Biochemist: The surface this antibody Fv covers on FlgN, a flagellar protein from Acetobacter, combines a helical face with a neighbouring loop.

The target is MSAALSKQEGLILRSFQKVCRVLEKENDFLAELKFQKITDLLPSKQKEIAALEAALVERAKMLAASGQEHTPLPPDVEKAAQDFKAMIATNQVRLQQAIETQNSVIQLILEAAQESVTGYAASGHYVQDHRAQGAMTLRSDV

The starting design is VH: QVQLVESGPGRVKPSQTLSLTCTVSGDTGSYLGVSWNWIRQPAGKELEWIGRIYGGEVTSYNPSLKSRVTISVDRSKNEFSLTLNSVTAADTAVYFCGRWNELFHEYYWGQGTLVTVSS VL: AIQMTQSPSTLSASVGDRVTITCRASQDIYKNLAWYQQKPGKAPKLLIYDATRLQSGVPTRFSGSGSGTEFTLTISSLQPDDFASYYCQQDYSPWTFGRGTKVEIK

Co-folded model of the target and the binder:
Amino acid sequence: MSAALSKQEGLILRSFQKVCRVLEKENDFLAELKFQKITDLLPSKQKEIAALEAALVERAKMLAASGQEHTPLPPDVEKAAQDFKAMIATNQVRLQQAIETQNSVIQLILEAAQESVTGYAASGHYVQDHRAQGAMTLRSDV
Amino acid sequence: QVQLVESGPGRVKPSQTLSLTCTVSGDTGSYLGVSWNWIRQPAGKELEWIGRIYGGEVTSYNPSLKSRVTISVDRSKNEFSLTLNSVTAADTAVYFCGRWNELFHEYYWGQGTLVTVSS
Amino acid sequence: AIQMTQSPSTLSASVGDRVTITCRASQDIYKNLAWYQQKPGKAPKLLIYDATRLQSGVPTRFSGSGSGTEFTLTISSLQPDDFASYYCQQDYSPWTFGRGTKVEIK
């Protein structure tokens, strides 16, 4: 039991490390406004977060079976959790900034398109909506 | 921000089943590190933990209540529920729901709802 | 179940006083103890977790100490907002609460 729990806690530690590597890449791409690369990371991010959640649930099952549901994580795993929390906080700030930047660019495109179309629509023309559809999933699933 | 609201009947007759639902808003739906808890407080008495569901699937119950209690979660509705069977006057209390993230140390509580067990 | 014995049950104090509340566990719970503040008609608010760690947004006049079976919450200089009930909670297994300490104006 102790060896099985220790092995599971090792898996959790490695899973935190994998998620943090993906988040670090995302945070770098966000700082550089590389939105296509952020979108390309999304499947890996979702996979690694799901794996981390599953690993934590498995530990919870082991602890429930032994009546020790509230046993704290070991210090090295706890540190990894705190590093992950810090990386999530950075990720959320940078995602919000990227959304605001992208929204501003979208507004400028809309205004330029509407100025062209409104001058032309006063003569009876259309508003075109062809902005990068489907790229609106820049938000983290964390 | 996460907000929790308990709902259910304010009065239940003895020997019947108490059912409560906790509705959660402002939540991303992530279960990472999250346990869903029910706690109660009889008037003038200590808080009593009823039970929890961790990660949407691992349940733990207070041994004094285990034979009568069920906690479940519906991820699609962002709700979790308490069922307590065969109630008596001793089950009269304020019932709180809680969404606790022990990984990030974030603890959200509902306002509480009074449930009275009387004829 | 792990029983938590909290003392005193009621404490009268004045603004500026140093207030000490104690909590004893019926067995070794290491540092698995939290402190909560509860005002009438409201849910408990977490102050201290892991016996000594201050929750974000909680004033530094609150501190926790202890490990094993004996724990202390200290308010270094009581403020008007601190008149409330205080509970300890062990989160080792399964979770249980102390009976509370009501801090009242003297």
């Amino acid at each position: 039991m102790s060896a099985a729990l220790s092995k599971q806690e090792g898996l959790i530690l490695r899973s935190f490390q994998k998620v943090c590597r993906v988040l670090e890449k995302e945070n770098d791409f966000l700082a550089e406004l590389k939105f296509q690369k952020i979108t390309d990371l999304l499947p890996s991010k979702q996979k690694e977060i799901a794996a981390l959640e599953a690993a934590l649930v498995e530990r919870a099952k082991m602890l429930a079976a032994s009546g020790q549901e509230h046993t704290p994580l070991p210090p090295d795993v706890e540190k990894a959790a705190q590093d992950f929390k810090a990386m999530i906080a950075t990720n959320q700030v940078r995602l919000q900034q990227a959304i605001e930047t992208q929204n501003s660019v979208i507004q400028l495109i809309l205004e330029a398109a509407q100025e062209s179309v409104t001058g032309y629509a006063a003569s009876g023309h259309y508003v075109q909506d062809h902005r990068a559809q489907g790229a609106m999933t820049l938000r983290s699933d964390v | 921000q996460v907000q929790l609201v308990e709902s259910g009947p304010g009065r239940v007759k003895p020997s019947q089943t108490l059912s409560l639902t906790c509705t959660v808003s402002g939540d991303t739906g992530s279960y990472l590190g999250v346990s869903w808890n029910w706690i109660r407080q009889p008037a003038g008495k200590e808080l009593e933990w009823i039970g929890r569901i961790y990660g949407g699937e691992v349940t733990s119950y207070n041994p004094s209540l285990k034979s009568r209690v069920t906690i479940s979660v519906d991820r699609s509705k962002n709700e979790f529920s308490l069922t307590l069977n065969s109630v008596t006057a001793a089950d009269t209390a304020v019932y709180f729901c809680g969404r606790w993230n022990e990984l990030f140390h974030e603890y959200y509580w509902g306002q509480g709802t009074l449930v009275t067990v009387s004829s | 179940a792990i029983q938590m014995t909290q003392s005193p049950s009621t404490l009268s104090a004045s603004v500026g006083d140093r207030v000490t509340i104690t909590c004893r566990a019926s067995q070794d719970i290491y540092k698995n103890l939290a402190w909560y503040q509860q005002k009438p008609g409201k849910a408990p608010k977490l102050l201290i977790y892991d016996a000594t760690r201050l929750q974000s947004g909680v004033p530094t006049r609150f501190s926790g100490s202890g490990s094993g079976t004996e724990f202390t919450l200290t308010i270094s200089s009581l403020q008007p907002d601190d008149f409330a009930s205080y509970y300890c909670q062990q989160d080792y297994s399964p979770w249980t609460f102390g009976r509370g300490t009501k801090v009242e104006i003297k």

How do they meet?

Structural biologist: Every structure and outcome here is computed, with no experimental confirmation. Numbering runs sequentially along each chain; binder residues carry VH or VL, and unprefixed residues are FlgN's. VH L32, VH L103 and VH F104 cover hydrophobic helical residues, including F16, L52 and F84, while VH R52 and VL W95 meet the loop at E69 and H70. This design is our first reference.

Biochemist: What does VH S30F/L32F/R52G do, in CDR-H1 and CDR-H2?

Structural biologist: It gives a predicted loss, so the reference stays. VH F30 gains packing against F84 and I88, and VH F32 adds I49 to the leucine's contacts, but VH G52 loses the arginine's hydrogen bond to the E69 backbone. That loss may outweigh the added packing, though no mutation is isolated.

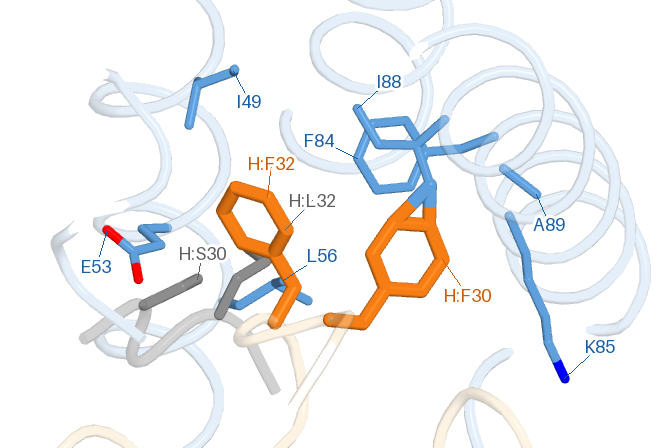
VH S30F/L32F near I49, F84 and I88, with old side chains gray, new ones orange and target residues blue. Each close-up shows one of several predicted models, with close polar atoms joined by dashes; the description keeps to bonds found in a majority of the models.

Biochemist: And VL D91K/W95Y, in CDR-L3?

Structural biologist: This mutant is more likely to bind, by the model, and becomes the reference. VL residue 91 only grazes H70 before and after, while the tyrosine gives up the tryptophan's hydrogen bond and packing with H70. These contacts don't explain the gain.

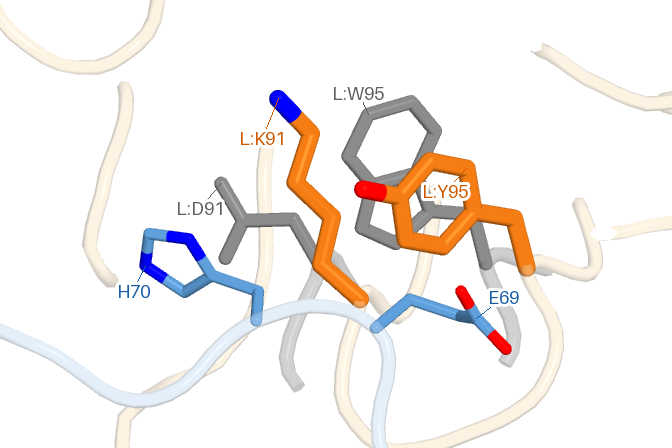
VL D91K/W95Y beside E69 and H70.

Biochemist: What about VH F104R in CDR-H3, with VL P94L in CDR-L3?

Structural biologist: A large predicted loss, and neither is kept. The phenylalanine lies against F84 and K85, its backbone hydrogen-bonding to K85; arginine merely brushes I88 and Q92. VL L94 picks up H70, but the pose shifts and contacts with E69 and A81 disappear. A charged group probably suits the F84 surface poorly.

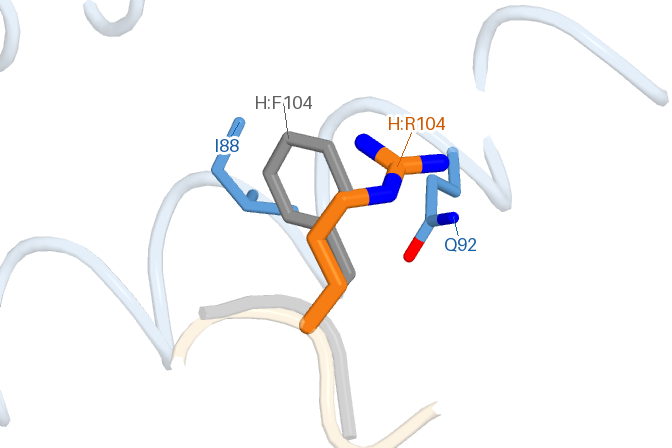
VH F104R near I88 and Q92, with the old binder laid onto the new pose.

Biochemist: How does VH G55L with VL R53H fare, in the second CDR of each chain?

Structural biologist: Predicted binding is about the same, and the reference stands. Leucine rests on L56 and V57, where glycine hardly reaches V57, and VL residue 53 makes no lasting contact either way. Extra hydrophobic contact need not bring a gain.

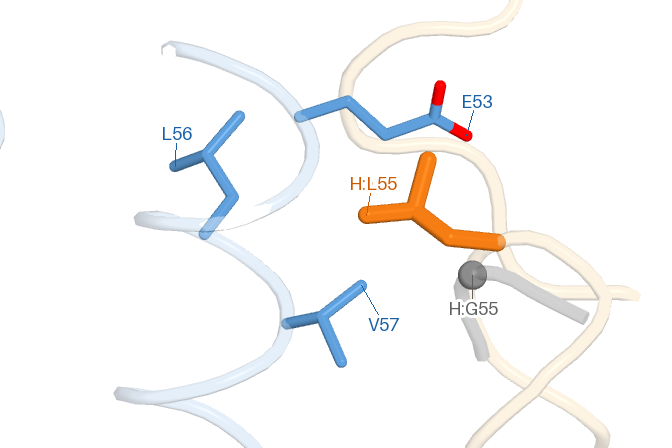
VH G55L beside E53, L56 and V57.

Biochemist: And VL K31N/Y95W, in CDR-L1 and CDR-L3?

Structural biologist: The model sees little difference, so neither carries forward. VL residue 31 stays off the target, while tryptophan recovers its hydrogen bond and packing with H70. Since that reversal seems neutral, VL D91K may account for the earlier gain.

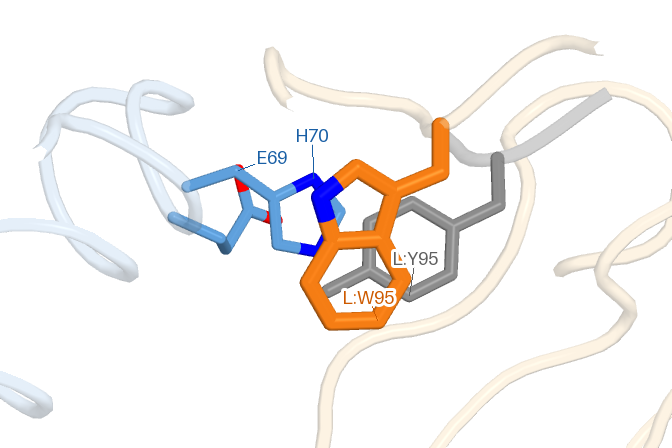
VL Y95W beside E69 and H70.

Biochemist: What happens with VH L32I in CDR-H1 and VL S93A in CDR-L3?

Structural biologist: The pair is predicted to stabilize the complex and joins the reference. Isoleucine keeps leucine's contacts with L52, E53 and F84, alanine trades a faint touch on G67 for one on H70, and the VH T28 backbone gains a hydrogen bond to Q92. Branching nearer the backbone might settle CDR-H1, but either mutation could contribute.

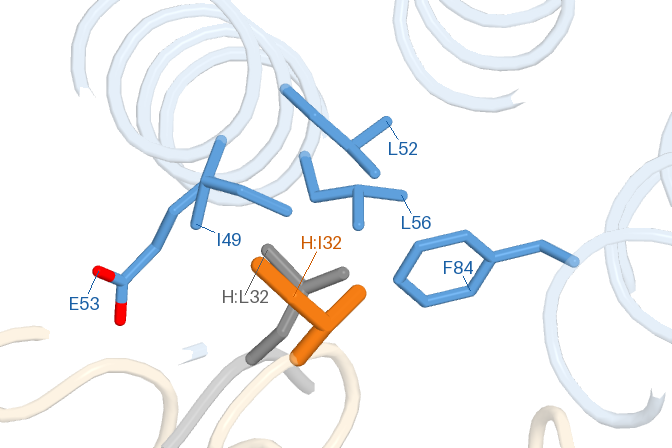
VH L32I among L52, E53 and F84.

Biochemist: And VH G55F/F104Y/E106H, across CDR-H2 and CDR-H3?

Structural biologist: That mutant is far less likely to bind, by the model, and is dropped. It cannot be placed reliably, so its contacts are unknown. In the reference, VH G55 and VH E106 only skim the target, whereas VH F104 sits against F84 and K85. Burying a hydroxyl there could be costly, as could either other change.

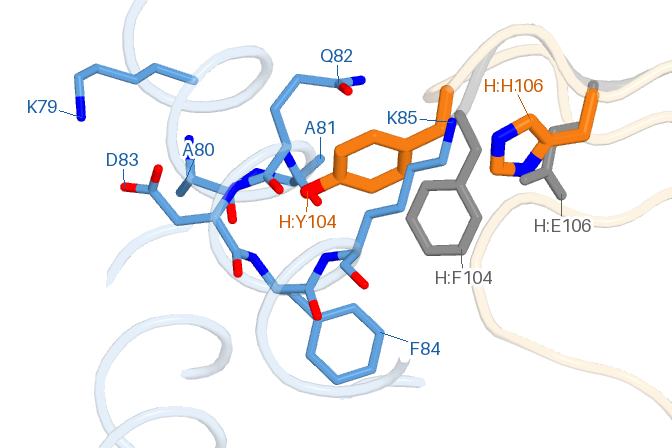
VH F104Y/E106H near A81, F84 and K85, with the mutant laid onto the reference pose.

Biochemist: What does VH Y31F/I32L do within CDR-H1?

Structural biologist: It is predicted to destabilize the complex, so the reference holds. VH F31 leans on E53, where tyrosine only grazes V142, and leucine adds L56 to isoleucine's contacts. Those additions don't explain the loss, but it fits a preference for VH I32.

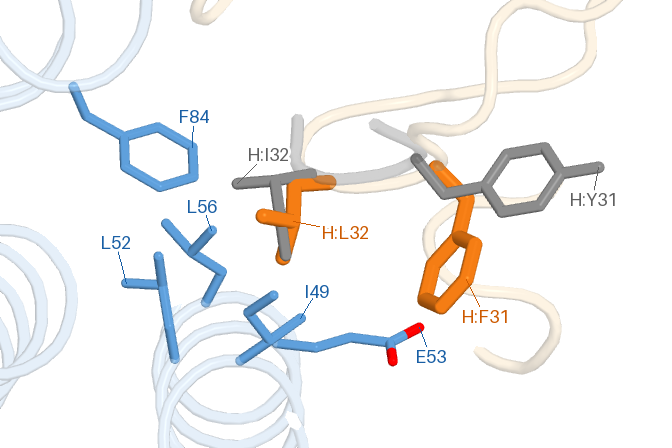
VH Y31F/I32L near L52, E53, L56 and F84.

Biochemist: How about VH G29V/F104M, in CDR-H1 and CDR-H3, with VL Y92L in CDR-L3?

Structural biologist: The result is a predicted loss, and we keep the reference. Valine firms up glycine's slight contact with Q92, and VL residue 92 still just brushes H70. Methionine preserves the phenylalanine's packing and backbone hydrogen bond, so no missing contact explains it. A flexible chain may fit F84 less well than a flat ring.

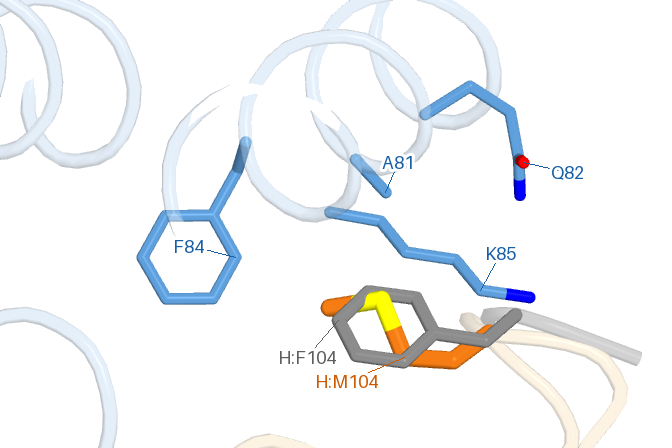
VH F104M beside A81, F84 and K85.

Biochemist: And in the same loops, VH G29V/H105R with VL Y92N?

Structural biologist: Essentially no predicted change, and none is retained. Valine now lies against I88, and arginine forms a salt bridge with E78, which histidine scarcely reaches. VL N92 remains marginal at H70, while VH Y54 loses V57. Tolerance here at VH 29 and VL 92 points toward VH F104M as the previous mutant's problem.

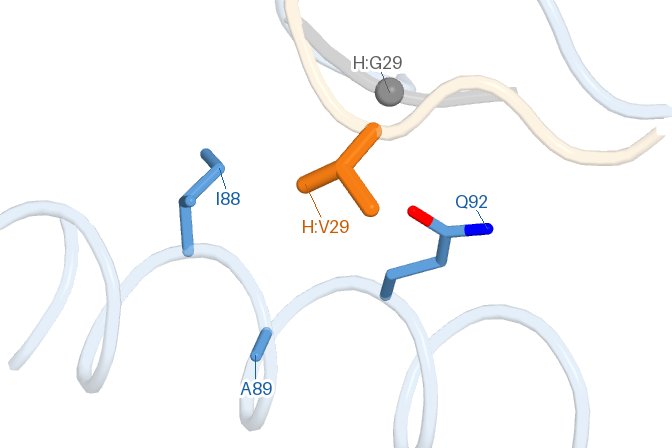
VH G29V near I88, A89 and Q92.

Biochemist: What about VH G29I/F104Q?

Structural biologist: It is predicted to destabilize the complex greatly and is set aside. No dependable pose emerges to compare with the glycine's light contacts or the phenylalanine's packing. Polar glutamine plausibly cannot replace the ring against F84, though isoleucine's bulk may also matter.

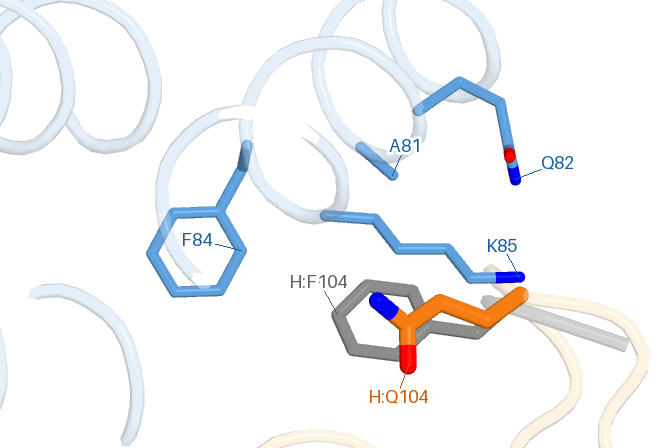
VH F104Q near F84 and K85, with the mutant laid onto the reference pose.

Biochemist: And VH G56P/V58D in CDR-H2, with VL N32M in CDR-L1?

Structural biologist: A predicted gain, making this the reference. Methionine spreads over H70, T71 and P72, where asparagine only skims P72, and VL K91 gains a backbone-to-backbone hydrogen bond with H70. Proline newly brushes E53, aspartate lies against V57 and K61 instead of valine's A60 and K61, and VH Y54 adds L56. Better loop packing may help offset the losses: VH E57 gives up V57 and its K61 salt bridge, and VH F104 its hydrogen bond to K85.

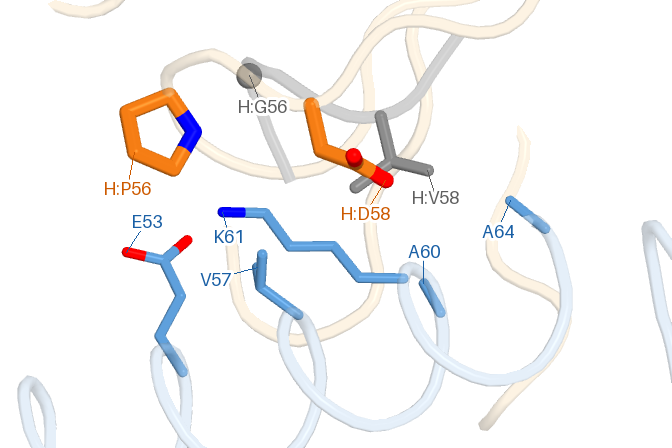
VH G56P/V58D near E53, V57, A60 and K61.

Biochemist: What comes of VH S60N in CDR-H2 with VL D50E in CDR-L2?

Structural biologist: It is about as likely to bind, by the model, so the reference remains. Asparagine keeps serine's hydrogen bond to E69, and either acid only grazes H70 and P72, as befits conservative swaps. Elsewhere, VH F104 adds A81 and VL Y92 hydrogen-bonds to Q68, while VL K91 loses its packing against H70.

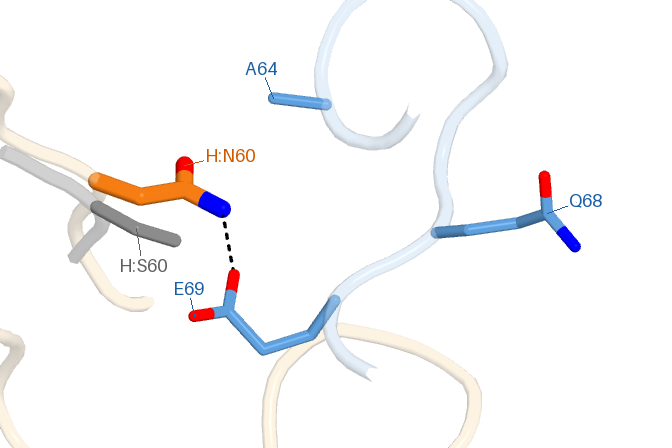
VH S60N beside A64, Q68 and E69.

Biochemist: And VH I32N/L103V, in CDR-H1 and CDR-H3, with VL Y95L in CDR-L3?

Structural biologist: Together they bring a large predicted loss and are discarded. The mutant's placement is too uncertain to read contacts. In the reference, VH I32 covers I49, L52, E53 and F84, VH L103 covers F16, L56 and A81, and VL Y95 rests on E69. Making one hydrophobic anchor polar and shortening another probably undermines the interface, though the effects can't be separated.

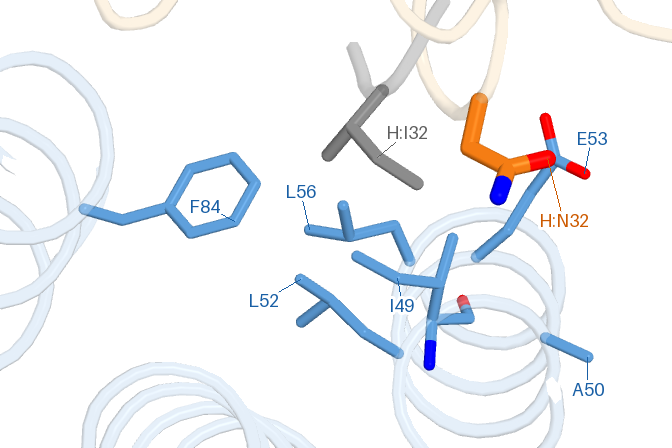
VH I32N near I49, L52 and F84, with the mutant laid onto the reference pose.

Biochemist: Which design is best overall?

Structural biologist: The one carrying VH L32I/G56P/V58D and VL N32M/D91K/S93A/W95Y. By the model, it is far more likely to bind than the start, and its interface is confidently predicted.

Its sequence is VH: QVQLVESGPGRVKPSQTLSLTCTVSGDTGSYIGVSWNWIRQPAGKELEWIGRIYGPEDTSYNPSLKSRVTISVDRSKNEFSLTLNSVTAADTAVYFCGRWNELFHEYYWGQGTLVTVSS VL: AIQMTQSPSTLSASVGDRVTITCRASQDIYKMLAWYQQKPGKAPKLLIYDATRLQSGVPTRFSGSGSGTEFTLTISSLQPDDFASYYCQQKYAPYTFGRGTKVEIK

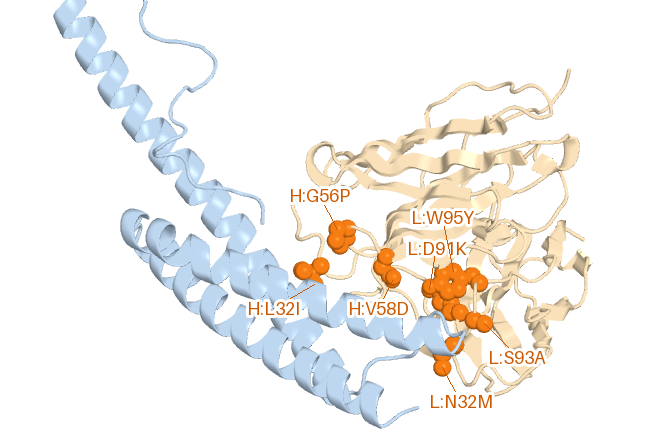
The whole final complex, with FlgN pale blue, the binder pale orange and side chains that differ from the start as orange spheres.

Biochemist: So what does this target want from a binder?

Structural biologist: The predictions favor hydrophobic side chains on the helices: VH I32 against I49, L52 and F84, VH L103 against F16, VH F104 against F84 and K85, and VH Y54 along L56, V57 and A60. Complementary charges surround them, pairing VH R75 with E53, VH E106 with K85 and VL R53 with E78. On the loop, they favor VH R52 and a small hydrogen-bonding residue at VH 60 for E69, VL M32 across H70 to P72, and backbone hydrogen bonds from VL K91 and VL Y92.

Although the mutations all come in groups, the predictions argue against replacing VH F104, making VH 32 polar, shortening VH L103 or stripping away the VH R52 side chain. They give little reason to add bulk merely to touch more of the target.